Client: My target is the DUF7674 domain-containing protein from Actinomadura: MQEIGDVDALKERLWHEFPEARAGIEELERREREFFLEYGEALFVGVYDYISEIFWWEVFEPALRRGDDGLIDRCARFVEVLLGSSSELIREAVDIRVVSHLERWPVVLGFAGPRLHAKLVP

My starting nanobody, numbered sequentially, is: QVQLVESGGGSVQAGGSLRLSCVASGDTGSINVMGWFRQAPGKEREGVAALSTGSGATYYADSVKGRFTVSLDNAKNTVYLQMNSLKPEDTALYYCAADVYGAFPSLNRGSYDYWGQGTQVTVSA

Here is the predicted structure of the unmutated complex.
């Protein structure tokens, strides 16, 4: 199991593991380029932006809303990887932008690995 | 802790303009992104515009591009939403929101940590 240790690894794993995320990732990259063209300075998409805007809002939350158990399982496994990251920033962002929402979705307990389960049932 | 107070709402005829204000107080140095959201009756709250306080980068919902402009006065800790060419479908309760973690302007309501109480905008035909 490869850990996700920085924003580049996070973006690549989202792209490869979640085809559902690809359109959103491309849109964020287009916005990065658009900003550079307009202001002459780089503004890079960060860990919080990928975890919140792409993973949670484009993939996990929609999967929960429609009851897509297969995708929910893959998302819960991805959260388990993020919670095990050596990066404090990645662990913090997944806790704040994903785990915080999951209290409202008790179905996730059936898919949770050990780290996520400990967060949801302290 | 951050407190947000909106003002400037009101009633206007279609084609008119309004300017909303959102004054931030408390730990305003922690704010990285300011966003405007709206909620019409029976609809979900949706993102309208957002602005990065550090870079000045902005992002708009497609439905308001070219008509709405978000701007910031750092000295007053105030973000504005200039709304031009208003349409009846712009009628909604408008909320100001602050994101203290991300830096990229977002229209997703779950990316925001602090919220105002809202100001009503009503656009009549």

Consultant: All structures and effects here come from computation, not from experiment.

Client: What happens if I make Tyr59→Glu and Asn108→His in the nanobody?

Consultant: This mutant is expected to help, and becomes the reference. In CDR2, Tyr59 rests against target Arg31, whereas the negatively charged Glu forms a salt bridge with it. In CDR3, His108 lies against target Trp57, as Asn did. The binder's backbone also gains hydrogen bonds to target Arg31 and Asp49, so the benefit cannot be assigned to either mutation alone.

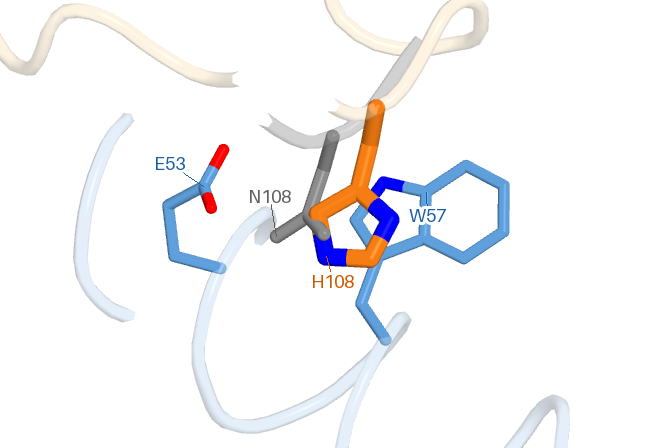
Asn108→His beside target Glu53 and Trp57, with the old side chain gray, the new one orange and target residues blue. Only one of the repeated predictions is pictured each time, with dashes for its possible hydrogen bonds; only those that persist from model to model count as bonds in the text.

Client: And Glu59→Tyr with His108→Tyr?

Consultant: That is expected to hurt badly. Tyr59 trades the salt bridge for packing against target Arg31 and Phe35. Tyr108 leaves target Trp57, lying against Glu53 and hydrogen bonding to Glu58 instead. The binder's backbone hydrogen bonds to target Arg31 and Asp49 disappear, suggesting that the loops sit differently. The reference stays.

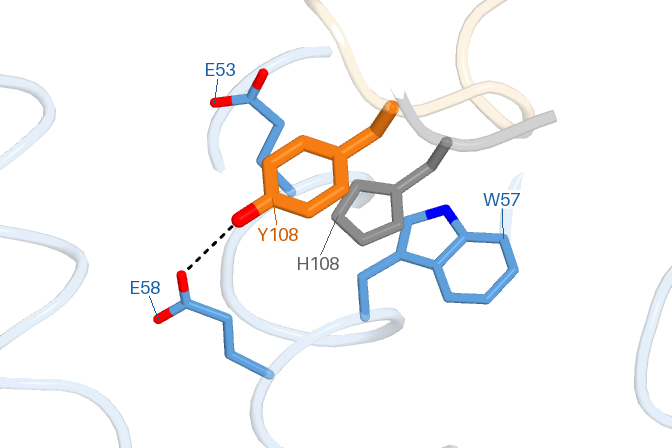
His108→Tyr with target Glu53, Trp57 and Glu58.

Client: What about Tyr101→Leu and Ser111→Ile, both in CDR3?

Consultant: They are expected to hurt severely. In the reference, the Tyr101 ring lies against target Tyr48 and Ile96, while Ser111 hydrogen bonds to target Ser52 and Glu53 and, through its backbone, Arg97. Leu lacks the flat ring and Ile the hydroxyl. The mutant has no reliable predicted placement, so its contacts cannot be read.

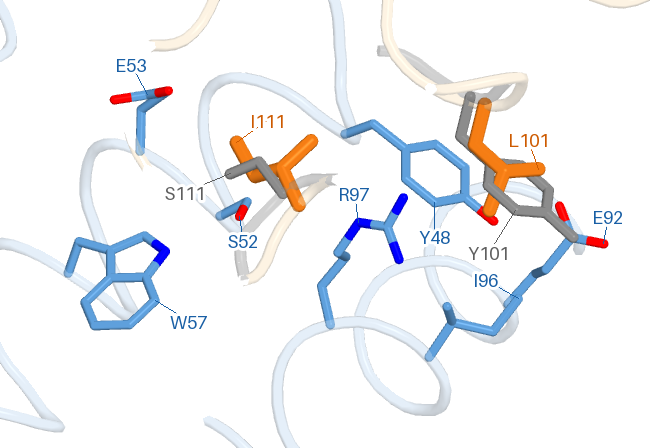
Ser111→Ile and Tyr101→Leu among target Tyr48, Ser52, Glu53, Ile96 and Arg97.

Client: Suppose I pair Tyr101→Ile with Gly110→Pro?

Consultant: This too is expected to hurt greatly, and the predictions settle on no convincing complex. Ile may cover target Tyr48 and Ile96 less well than a ring does. Gly110 only grazes target Trp57, Arg97 and His101, but proline would restrict the CDR3 backbone there. Either could be responsible.

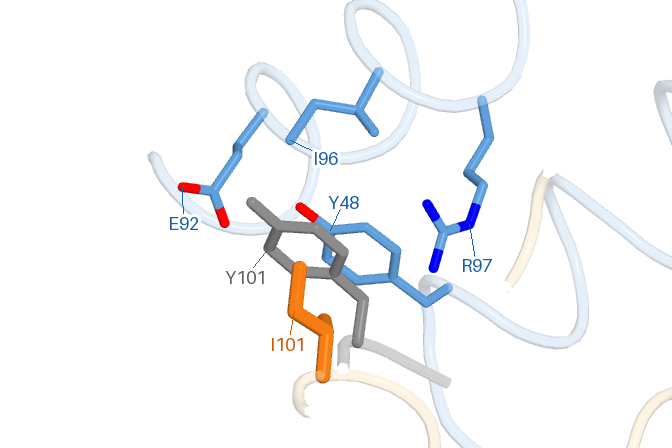
Tyr101→Ile near target Tyr48, Glu92, Ile96 and Arg97.

Client: How do Phe104→Pro and Gly110→Asp fare?

Consultant: The pair is expected to hurt a lot, leaving the binder's placement uncertain. Phe104, in CDR3, nestles against target Leu28, Asp49 and Glu53, and its backbone hydrogen bonds to Asp49. Proline has neither the large ring nor a backbone NH to donate. Asp110 adds charge where there was little contact, and its own effect cannot be separated here.

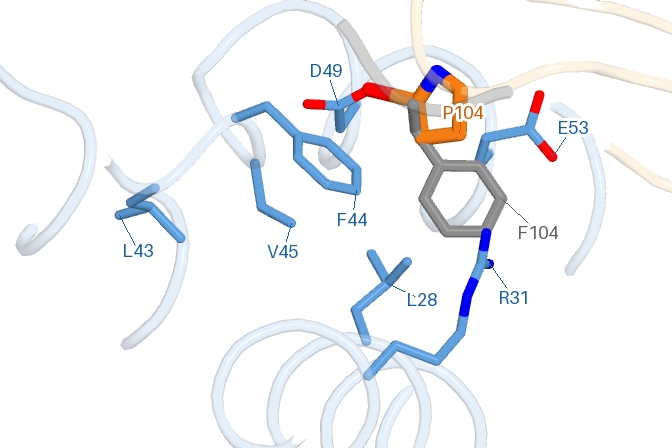
Phe104→Pro with target Leu28, Arg31, Leu43, Asp49 and Glu53.

Client: What of Gly102→Ala with Ser111→Ala?

Consultant: Small as they are, they are expected to hurt substantially. Position 102 in CDR3 just brushes target Tyr48 and Asp49, before and after. Ala111 keeps the backbone hydrogen bond to target Arg97 but loses those to Ser52 and Glu53. The missing hydroxyl is a plausible cause, though the loop may also need glycine's flexibility at 102.

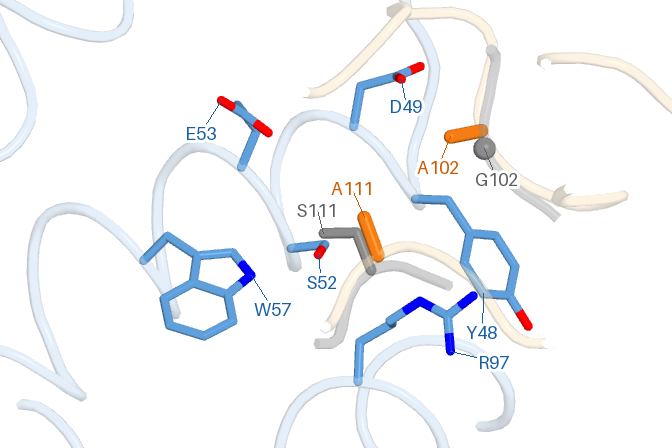
Ser111→Ala and Gly102→Ala near target Tyr48, Asp49, Ser52, Glu53 and Arg97.

Client: And Gly56→Leu together with Tyr101→Gly?

Consultant: That combination is expected to hurt heavily, with no trustworthy arrangement of the complex. Gly56, in CDR2, scarcely reaches target Phe35, and Leu adds bulk there. Gly101 removes the whole side chain that covered target Tyr48 and Ile96, which seems the likelier problem.

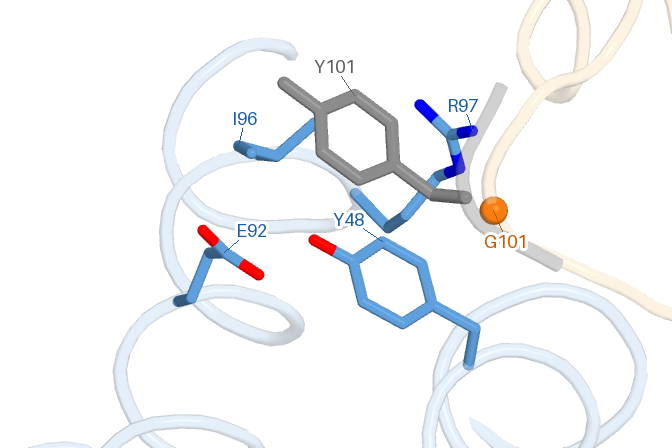
Tyr101→Gly beside target Tyr48, Glu92, Ile96 and Arg97.

Client: What do Ser106→Pro and His108→Arg do?

Consultant: They are expected to hurt markedly. Arg108 stays against target Trp57 and adds salt bridges to Glu53 and Glu58. However, Pro106 in CDR3 merely touches target Glu53 where Ser made a hydrogen bond, and binder Ser111 loses its bond to target Ser52. The new charge pairs apparently cannot make up for a disturbed hydrogen bond network.

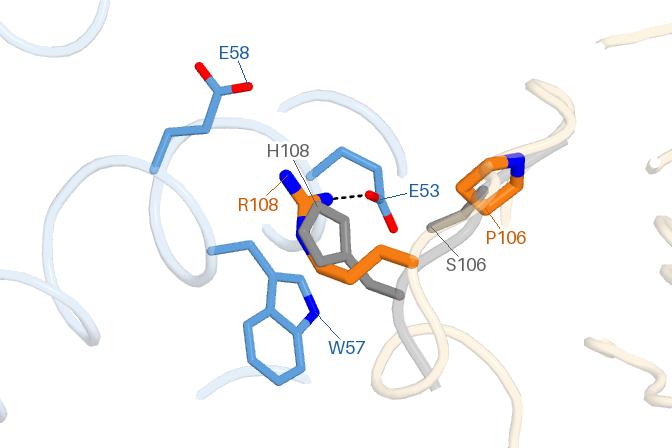
His108→Arg and Ser106→Pro with target Glu53, Trp57 and Glu58.

Client: How about Ala103→Ser with Gly110→Asp?

Consultant: This mutant is expected to help, and takes over as the reference. Ser103, in CDR3, keeps the backbone hydrogen bond to target Asp49. Asp110 reaches much further than Gly: it lies against target Trp56 and His101, hydrogen bonds to both, and forms a salt bridge with target Arg104. Framework Glu44 also pairs with target Arg65. Asp110 looks like the main contributor, though it is not isolated, and this points to Phe104→Pro as the trouble in their earlier pairing.

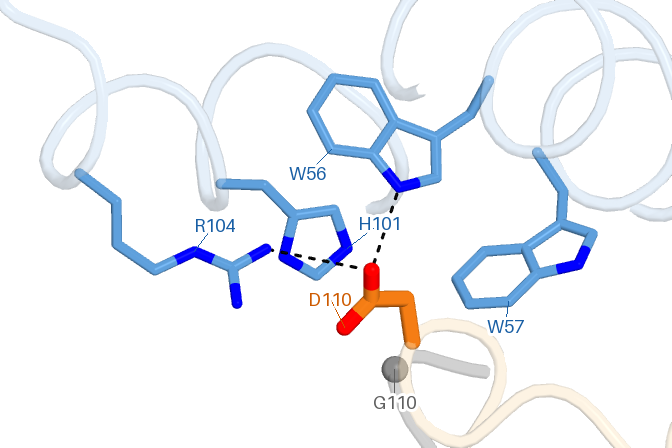
Gly110→Asp with target Trp56, Trp57, His101 and Arg104.

Client: From there, what about Ser111→Trp and Asp113→Tyr?

Consultant: These are expected to hurt sharply, and no dependable complex emerges. Trp puts a bulky ring where a small serine hydrogen bonds to target Ser52. Tyr113, in CDR3, gives up the negative charge that paired with target Arg97. Both plausibly weaken the hold around Arg97, which the backbone at 111 also engages.

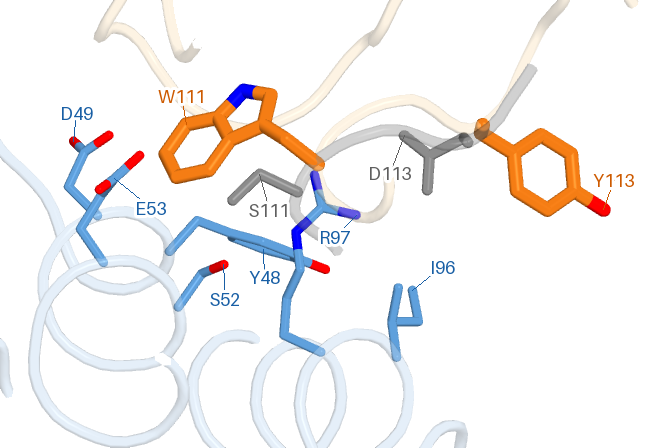
Ser111→Trp and Asp113→Tyr near target Asp49, Ser52, Glu53 and Arg97.

Client: And Ser55→Met with Tyr112→Trp?

Consultant: The mutant is expected to hurt considerably. In CDR2, Ser55 touches target Phe35, while Met lies against Glu41 instead. In CDR3, Tyr112 hardly meets target Arg97, and Trp makes no lasting contact. Binder Glu44 loses its salt bridge to target Arg65, and binder Phe104 leaves target Leu43. These shifts do not clearly explain so large a setback.

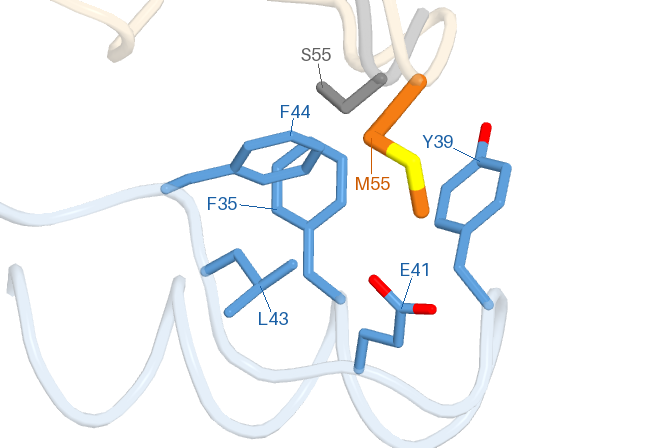
Ser55→Met near target Phe35, Tyr39, Glu41 and Leu43.

Client: What if I combine Tyr101→Leu and Asp110→Val?

Consultant: That is expected to hurt badly, and the binder's position becomes unclear. Leu again removes the ring from target Tyr48 and Ile96. Val's nonpolar side chain can neither pair with target Arg104 nor hydrogen bond to Trp56, so both sites probably suffer.

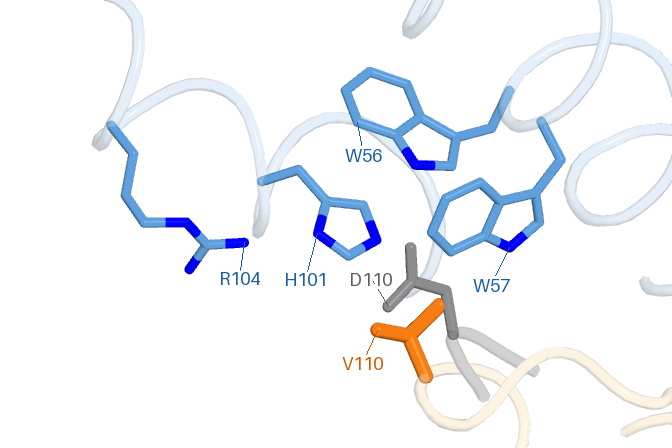
Asp110→Val with target Trp56, Trp57, His101 and Arg104.

Client: And Tyr101→Ile with Arg109→His?

Consultant: Again the pair is expected to hurt severely, without a credible placement. Arg109, in CDR3, sits near target Arg65, so His could in principle ease repulsion between positive charges. Any such relief seems outweighed by losing the ring against target Tyr48 and Ile96. Every mutant replacing Tyr101 fares poorly, though each carries another mutation.

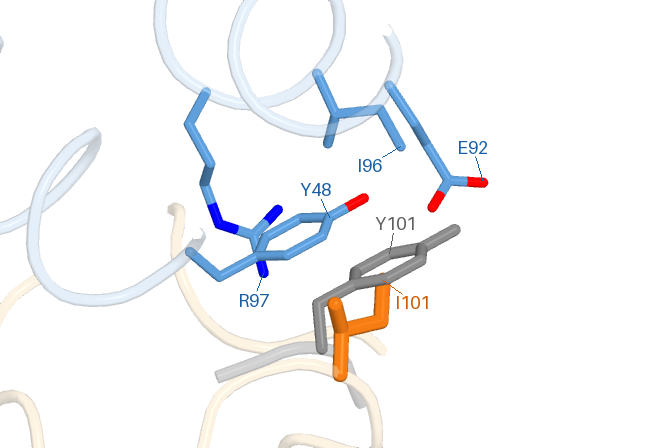
Tyr101→Ile alongside target Tyr48, Glu92, Ile96 and Arg97.

Client: What happens with Ser52→Arg and Glu59→Tyr?

Consultant: This is expected to help, giving a new reference. Binder Ser52, in CDR2, has no consistent contact, but the long, positive Arg reaches a target loop, pairing with Glu41 and lying along Leu43. Binder Ser103 gains a hydrogen bond to that loop's backbone at Phe44. Tyr59 returns to packing against target Arg31, so that salt bridge is dispensable here. Arg52 probably supplies the gain, and the earlier setback with Tyr59 may owe more to Tyr108.

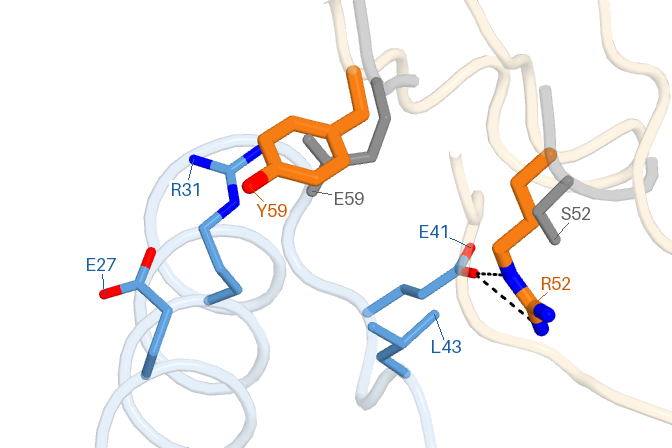
Glu59→Tyr and Ser52→Arg with target Glu27, Arg31, Glu41 and Leu43.

Client: What about Ser103→Gly and Ser111→Asp?

Consultant: They are expected to hurt greatly, with no well-defined complex. Gly103 drops the hydroxyl from beside target Phe44 and Asp49. Asp111 places a negative charge where serine hydrogen bonds to target Ser52 and Glu53, and probably repels that glutamate. The reference stays.

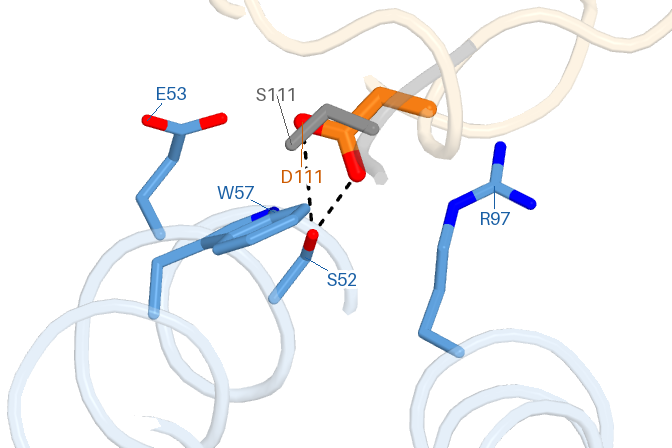
Ser111→Asp near target Ser52, Glu53, Trp57 and Arg97.

Client: Which design is best overall?

Consultant: The one carrying Ser52→Arg, Ala103→Ser, Asn108→His and Gly110→Asp, with position 59 back to Tyr. It is predicted to be far better than the start, and its modelled interface is confident. Its sequence is: QVQLVESGGGSVQAGGSLRLSCVASGDTGSINVMGWFRQAPGKEREGVAALRTGSGATYYADSVKGRFTVSLDNAKNTVYLQMNSLKPEDTALYYCAADVYGSFPSLHRDSYDYWGQGTQVTVSA

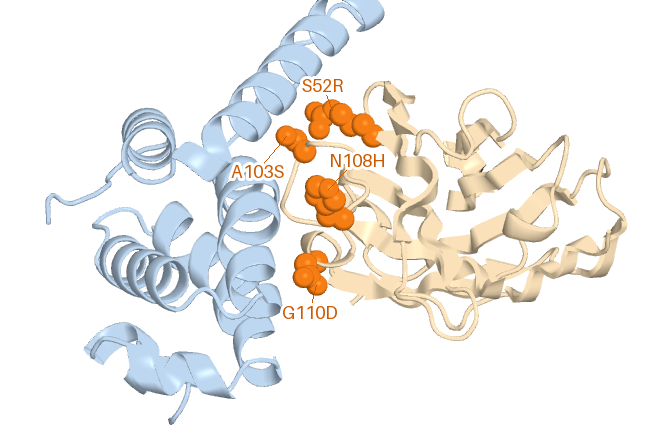
The whole final complex, with the target pale blue, the binder pale orange and side chains that differ from the start as orange spheres.

Client: So what does this target want from a binder?

Consultant: The predictions favor a CDR3 anchored by aromatic rings: Tyr101 against target Tyr48, Ile96 and Arg97, and Phe104 against target Leu28, Arg31 and Leu43, with its backbone bonded to Asp49. They favor small hydroxyl side chains between and beyond these, with Ser103 at target Phe44 and Asp49, Ser106 at Glu53, and Ser111 at Ser52 and Glu53. His108 suits target Trp57 and Glu53.

Around that core they favor complementary charges: binder Asp99 and Asp113 for target Arg97, Asp110 for target Arg104, Arg52 for target Glu41, and framework Glu44 for target Arg65. Position 59 can meet target Arg31 with Tyr or Glu.

They disfavor replacing either anchoring ring, putting proline at 104, 106 or 110, changing Ser111, or enlarging His108. Because the mutations come in pairs, these preferences are inferences. The favorable mutants keep the core and mostly add contacts from positions that had few.